The binder covers a largely helical surface of a poly(A) polymerase from Lachnospiraceae, where nonpolar and polar side chains lie beside strands and loops. The sequence used may be just one domain of that protein.

Target: MRKLKKDTDLAKFLIAVKACKNDVFFDSNEGDILNLASTLSQYVFCSIAGKESILENGSVRCVNEEDYSLLADFLCED

Starting design, a helical minibinder of 89 residues: SPYEALMSPVLRRKYRLVAKLLRAGAEAAGFSADELVSELARQIISNKLARKFVDSALEQAEEAKRRGEVPEAAFARRLKARFDKINGQ

Modelled complex:
């Protein structure tokens, strides 16, 4: 599973997500999903980002496997 | 919104209050208010992260009132600032 690095610059991360060829999801450990290409989901994501446990326990999922290369600087493998 | 019929009365009230904030913020930032509000209705029914966002937005609106500010204006400034950061501005 791929997670955001601690203290990631979320604005730069979301800019990189916009450059991806396909959707990028944030999956919470409780089964909730945010499509990070959606404008509302970006605001929801940023509003919860200050809660360390939510980011630590969730993962980032690319529909296009090649898109992980665009996000690599922001992600770590679990 | 057809999704409003699926909401409890408490959830529907929260949704309507935050939808007002989103419409003001979208206008200020140049977004489609209808898209944001429709997305909120869909997500708030079952997405706990969206519900946390709604509760946070309402808390910030109450804080703005306590500072003597108009809640819609305070929300619009915050949303525009975040949008500008995300778009590399």
């Amino acid at each position: 599973m791929r997670k955001l690095k601690k203290d990631t610059d979320l604005a730069k991360f979301l800019i990189a997500v916009k450059a991806c060829k396909n959707d990028v999801f944030f999956d919470s450990n409780e089964g909730d999903i945010l499509n990070l290409a959606s404008t509302l989901s970006q605001y929801v994501f940023c509003s919860i980002a200050g809660k360390e446990s939510i980011l630590e326990n969730g993962s980032v999922r690319c529909v296009n496997e090649e898109d992980y290369s665009l996000l690599a600087d922001f992600l770590c493998e679990d | 919104s057809p999704y409003e019929a699926l909401m409890s009365p408490v959830l529907r009230r929260k949704y309507r209050l935050v939808a007002k904030l989103l419409r003001a913020g979208a206008e200020a930032a140049g977004f489609s208010a209808d898209e944001l509000v429709s997305e909120l209705a869909r997500q708030i029914i079952s997405n706990k992260l969206a519900r946390k966002f709604v509760d946070s937005a309402l808390e910030q609106a109450e804080e703005a009132k306590r500072r003597g500010e108009v809640p819609e204006a305070a929300f619009a400034r915050r949303l525009k600032a975040r949008f500008d950061k995300i778009n590399g501005q």

Nothing here is measured in a lab: the structures and the effects of mutations are all computed predictions. Residues belong to the binder unless identified as the target's.

## Mutant 1: Q43R, K52L

Q: What do Q43R in helix 2 and K52L in helix 3 do to the starting design?

A: Predicted affinity stays about level, and neither is kept. R43 loses the glutamine's hydrogen bond to target S41. K52 only grazes target I54, whereas L52 rests against target K51. A loss and a gain may cancel.

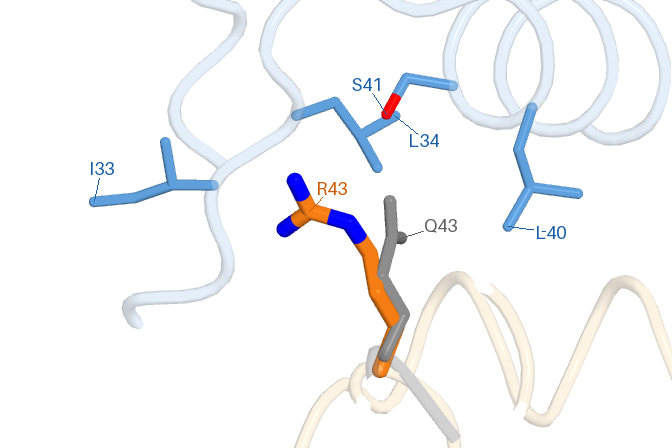
Q43R, with the old side chain gray, the new one orange, and target I33, L34, L40 and S41 blue. The close-ups each come from a single predicted structure, whose polar contacts are dashed; some don't hold up in repeat predictions, and the text doesn't count them.

## Mutant 2: F31Y, I86K

Q: How does the loop mutation F31Y fare with I86K in helix 4?

A: The mutant ranks about the same and is set aside. Y31 leaves target T39 and just brushes target Y43. K86 gives up the isoleucine's packing against target L14 and Q42, and N87 loses its hydrogen bond to target K18. F83 gains contact with target Y43, but the contacts do not clearly explain this tolerance.

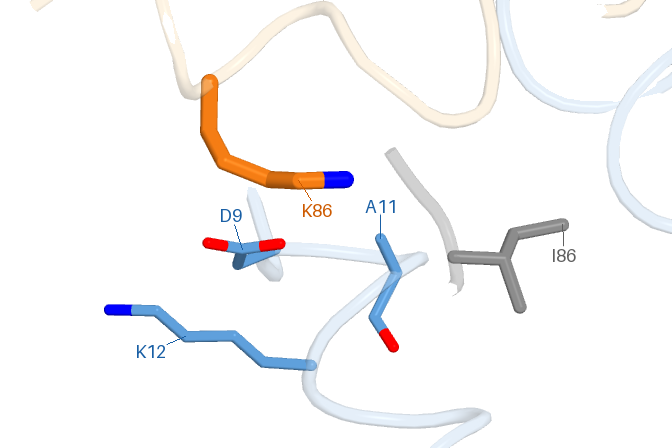
I86K near target D9, A11 and K12, with the old binder laid onto the new pose.

## Mutant 3: L49Y

Q: What happens when L49Y puts an aromatic ring in helix 3?

A: Computed binding goes down. L49 nestles among target F26, D32, L34 and I48. Tyrosine keeps these neighbours and adds target S28 and I54, so more contact need not mean a better fit. This mostly nonpolar pocket probably suits leucine's shape better.

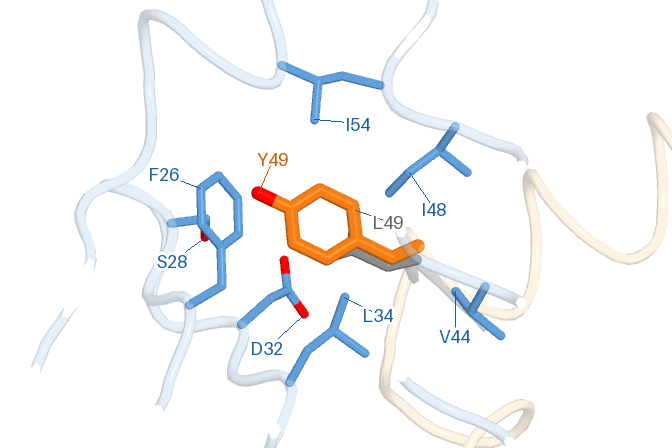
L49Y among target F26, S28, D32, L34, I48 and I54.

## Mutant 4: L40F

Q: What is the effect of L40F in helix 2?

A: It is expected to hurt. Both side chains lie against the target's own L40, but the mutant loses the hydrogen bond from Q43 to target S41. The ring may disturb its neighbours while finding no new partner.

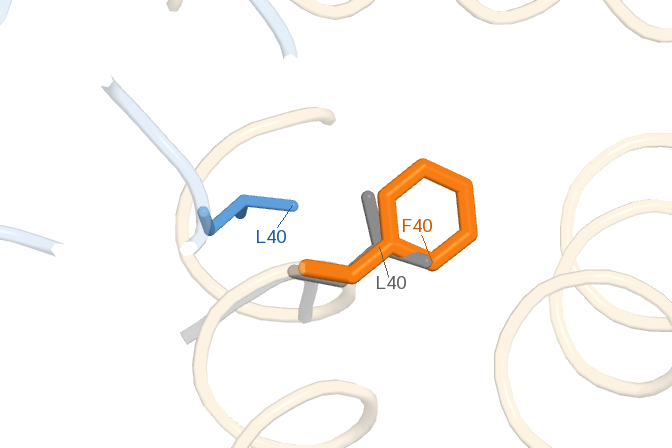
The binder's L40F beside target L40.

## Mutant 5: N47D, I86L

Q: Where does a mutant with N47D in a loop and I86L in helix 4 rank?

A: Far lower, and it cannot be placed reliably on the target. N47 hydrogen-bonds to the backbone of target I33, and I86 meets target L14 and Q42. Aspartate cannot donate a hydrogen bond as asparagine does, which may matter, but neither mutation is tested alone.

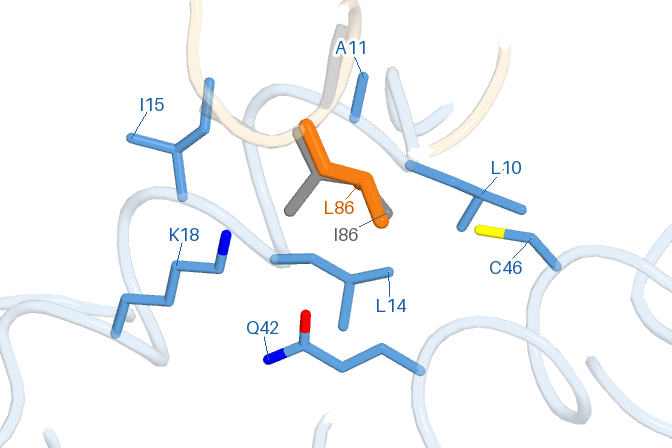
I86L with target A11, L14, I15, K18 and Q42.

## Mutant 6: L49F, I86K

Q: What comes of pairing L49F in helix 3 with I86K in helix 4?

A: Predicted affinity falls sharply. F49 extends to target S28 and I54, while K86 has no lasting partner. The hydrogen bonds from K48's backbone to target D32 and from N87 to target K18 disappear. Since I86K is tolerated alongside F31Y, the ring or the combination seems the likelier cause.

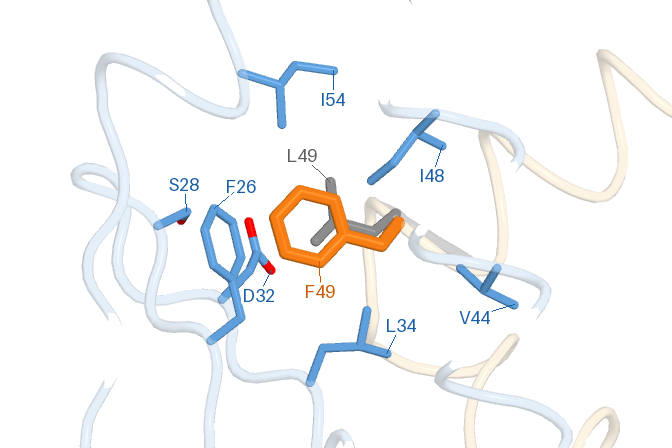
L49F among target F26, S28, D32, L34, I48 and I54.

## Mutant 7: E39V, K52F

Q: What if E39V in helix 2 and K52F in helix 3 make two charged positions nonpolar?

A: Computed binding goes down. V39 still touches target L40 but cannot make the glutamate's hydrogen bond to target S38, and Q43's bond to target S41 also goes. F52 settles against target I48, yet the lost polar contacts may outweigh that gain.

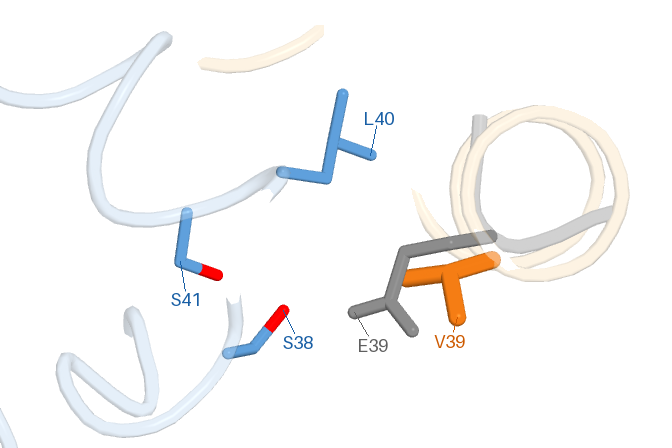
E39V beside target S38, L40 and S41.

## Mutant 8: E39L

Q: How does E39L fare on its own?

A: It ranks lower. Like valine, leucine keeps contact with target L40 while the hydrogen bonds to target S38 and, through Q43, target S41 vanish. The binder's L40 also loses its packing. This suggests that position 39 needs a polar tip for the nearby serine hydroxyls.

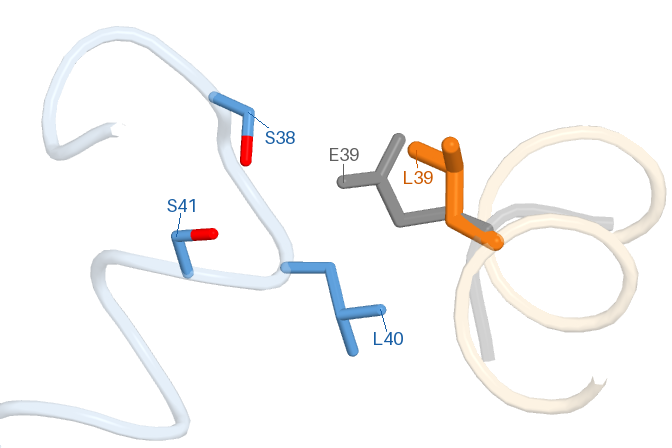
E39L beside target S38, L40 and S41.

## Mutant 9: L40R, K52R

Q: What do two arginines, L40R in helix 2 and K52R in helix 3, do?

A: They are expected to hurt badly, and no dependable complex emerges. K52R keeps the charge at a position that only skims target I54, whereas L40R puts charge where two leucines meet across the interface. L40R is the more plausible cause, though it is not isolated.

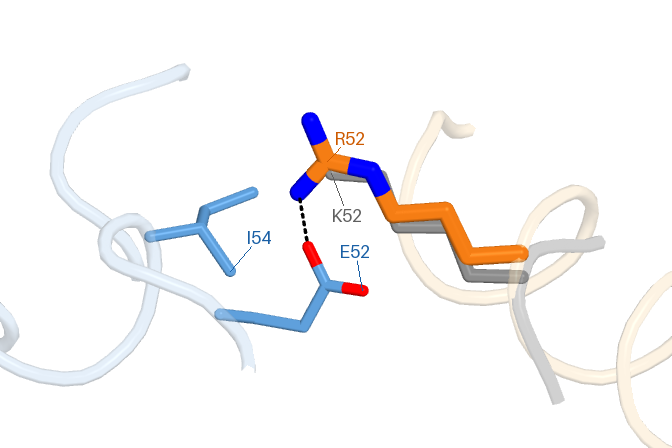
K52R near target E52 and I54.

## Mutant 10: F31H, F53I

Q: What follows when F31H in a loop and F53I in helix 3 replace two phenylalanines?

A: Predicted affinity falls, and the binder shifts. F53 lies against target Y43, V44 and S47, while I53 meets target V44 and I48. Position 31 moves from target T39 to target Y43. Despite new contacts elsewhere, helix 2 loses its hydrogen bonds to target S38 and S41, so one or both phenylalanines may help seat the binder.

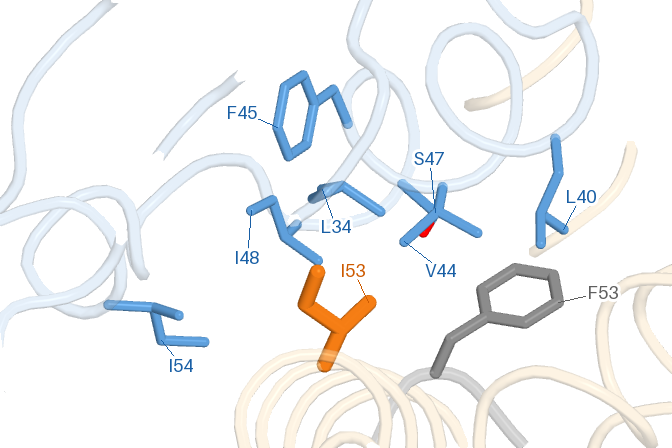
F53I with target L34, V44, S47 and I48.

## Mutant 11: F53R, I86H

Q: How does F53R in helix 3 combine with I86H in helix 4?

A: Computed binding goes far down, leaving the binder's placement uncertain. F53 normally covers target Y43 and V44, and I86 covers target L14. More polar side chains probably suit these patches poorly, but their separate effects are unknown.

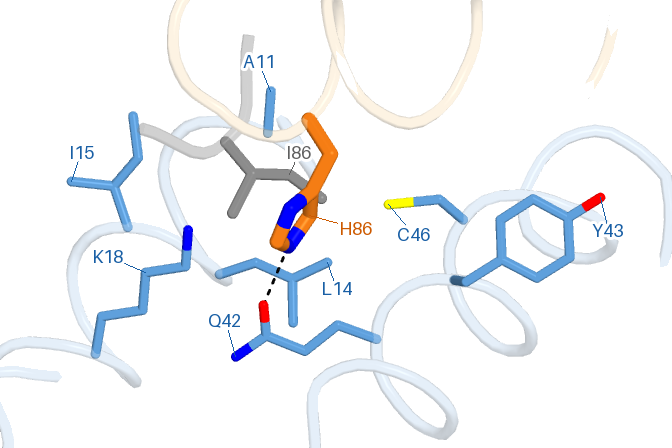
I86H with target A11, L14, I15, K18 and Q42.

## Mutant 12: L49V, F53R

Q: What about L49V with F53R, a turn apart in helix 3?

A: This mutant ranks much lower, with no trustworthy arrangement on the target. Valine may be too short to reach target F26 and L34 as leucine does, and arginine brings charge to the patch around target V44. Either or both could be responsible.

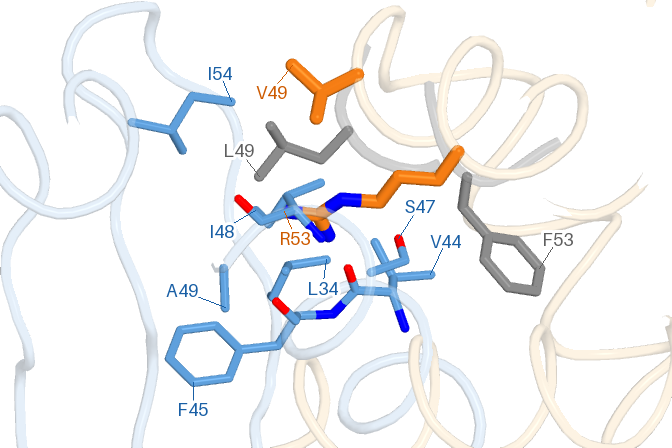
L49V and F53R laid onto the earlier design's pose, near target L34, V44, S47 and I48.

## Mutant 13: F31L, L49H

Q: What results from F31L in a loop and L49H in helix 3?

A: The pair is expected to hurt. L31 hardly reaches target T39, the phenylalanine's partner. H49 gains target S28 and I54 but loses target F26. A polar ring may be a poor match for this pocket, although F31L could contribute.

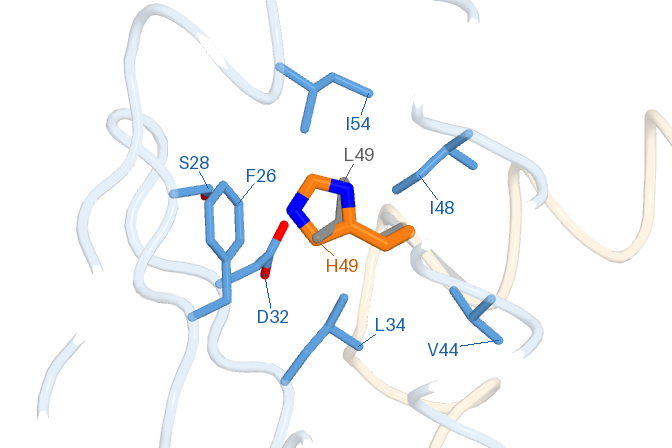
L49H among target F26, S28, D32, L34, I48 and I54.

## Mutant 14: A50W, N87D

Q: How do A50W in helix 3 and N87D in helix 4 affect the design?

A: Computed binding is essentially unchanged, and neither is kept. Alanine just grazes target V44, while tryptophan spreads over target L34, L40, S41 and V44. D87 turns the hydrogen bond with target K18 into a salt bridge. Meanwhile L36, L40 and Q43 lose contacts, perhaps offsetting those gains.

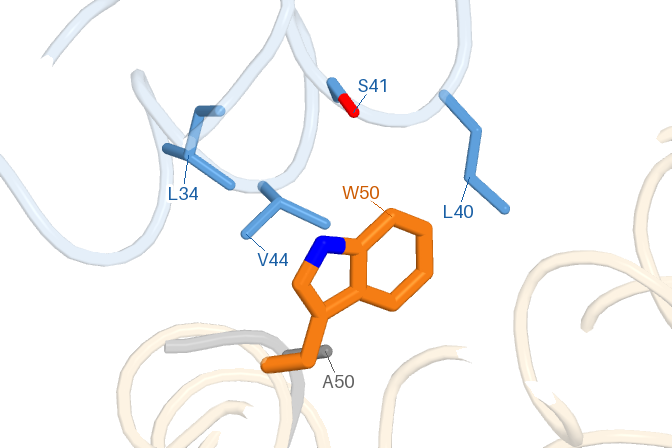
A50W against target L34, L40, S41 and V44.

## Mutant 15: L49F, G88F

Q: What does L49F do alongside G88F in the binder's tail?

A: Predicted affinity falls. G88 sits at the edge of target I15, and F88 finds no stable partner. F49 again adds target S28 and I54 to the leucine's contacts. The result fits a pocket that disfavors rings, though this mutant does not separate the two mutations.

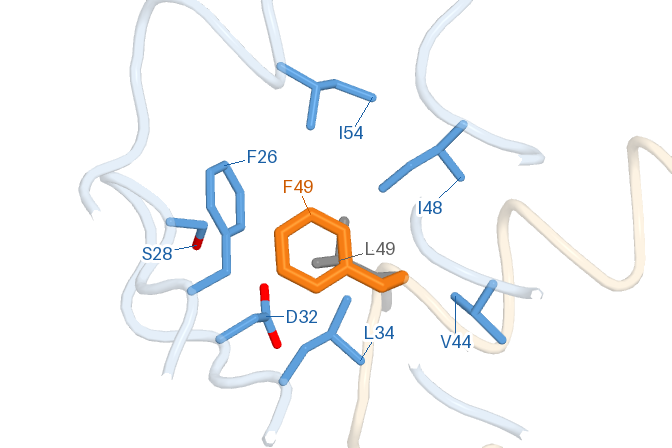
L49F with target F26, S28, D32, L34, I48 and I54.

## Mutant 16: Q43E

Q: What happens when Q43E adds a negative charge to helix 2?

A: The mutant ranks about level, so the starting design remains the best design so far. E43 loses the hydrogen bond to target S41 and only brushes target L40. That bond seems dispensable, so its loss alone is unlikely to explain the earlier declines.

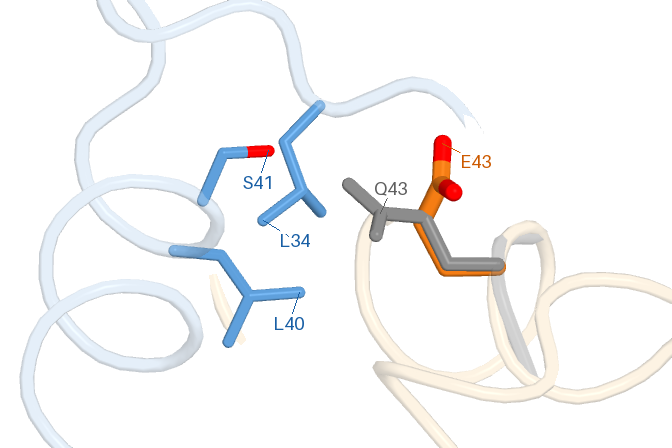
Q43E near target L34, L40 and S41.

## Mutant 17: L79F

Q: What is the effect of L79F in helix 4?

A: Predicted affinity rises sharply, making this the best design so far. F79 keeps the leucine's partner, target Y43, and adds a hydrogen bond to it through its own backbone. R82 now touches target C46 and K85 target A11, while F31 leaves target T39. Pairing two aromatic rings may seat helix 4 more snugly.

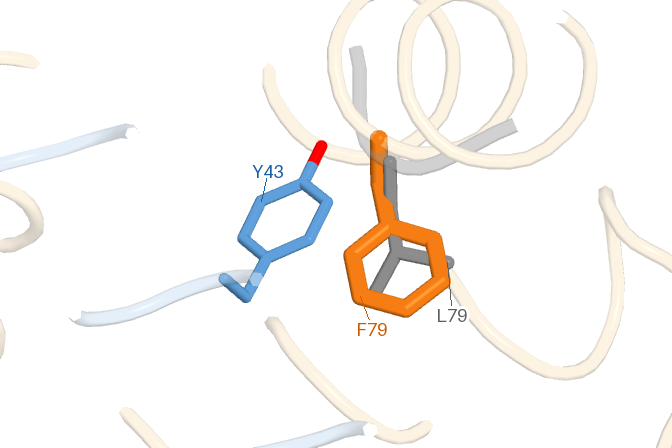
L79F beside target Y43.

## Mutant 18: Q43K, S56I

Q: With L79F carried forward, what do Q43K in helix 2 and S56I in helix 3 do?

A: Computed binding goes up, and both are kept. S56 has no regular partner, but I56 reaches target I48 and K51. K43 gives up the hydrogen bond to target S41. Elsewhere, L22 meets target L40 and F75 meets target Y43, while F79's backbone bond is lost. Added nonpolar packing is a plausible reason, though neither mutation is tested alone.

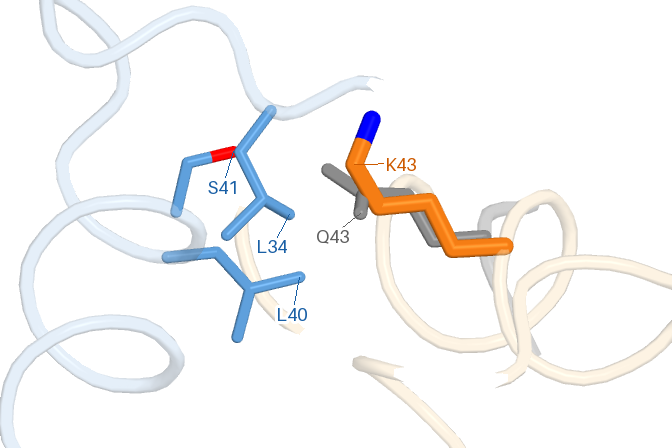
Q43K near target L34, L40 and S41.

## Mutant 19: K52L, F83M

Q: How does the best design so far respond to K52L in helix 3 and F83M in helix 4?

A: The mutant ranks higher, and both mutations stay. Position 52 trades target I54 for target I48 and K51, though I56 loses touch with that lysine. Flexible M83 keeps the phenylalanine's contact with target T39 and adds target Y43. Both may improve the nonpolar fit, but their shares are unknown, and K52L with Q43R gave no net gain.

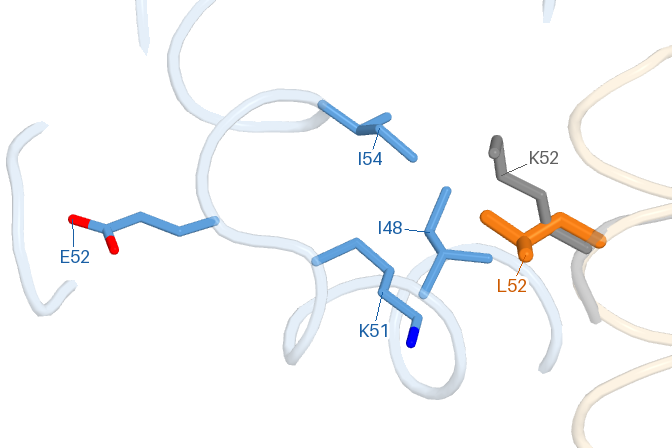
K52L among target I48, K51, E52 and I54.

## The resulting design

The best design overall carries Q43K, K52L, S56I, L79F and F83M. It ranks far higher than the start, and its interface is predicted with confidence.

Final sequence: SPYEALMSPVLRRKYRLVAKLLRAGAEAAGFSADELVSELARKIISNKLARLFVDIALEQAEEAKRRGEVPEAAFARRFKARMDKINGQ

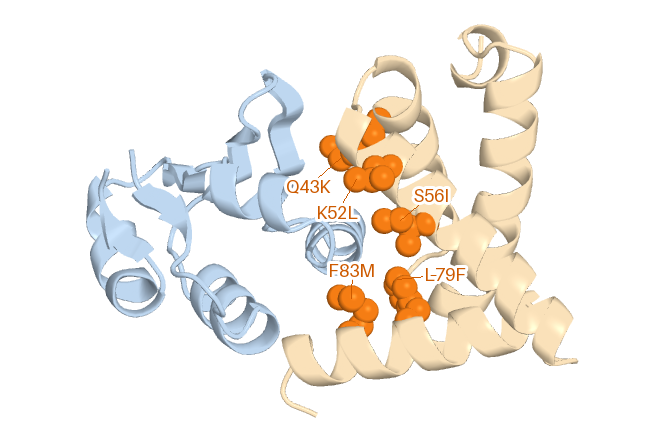
The whole final complex, with the target pale blue, the binder pale orange, and side chains that differ from the start as orange spheres.

## What this target wants

The predictions favor a nonpolar core of well-matched shapes. Leucine at 49 suits the pocket of target F26, L34 and I48, and phenylalanine at 53 covers target Y43 and V44. Phenylalanine at 79, against target Y43, is the clearest single gain. L52 and I56 near target I48, and M83 near target T39 and Y43, extend this core, though each is supported only as part of a pair. The binder's L36 and L40 cover target L40.

Around the core, the favored design keeps polar partners: E39 for target S38 and S41, N47 for the backbone of target I33, K48 for target E30 and D32, and N87 for target K18. Of these, only E39 is tested alone. Position 43 appears to tolerate either charge.

The predictions argue against rings at 49, phenylalanine at 40 and nonpolar replacements at 39. Arginine at 40 or 53 and aspartate at 47 appear only in pairs that rank far lower, so they too are best avoided.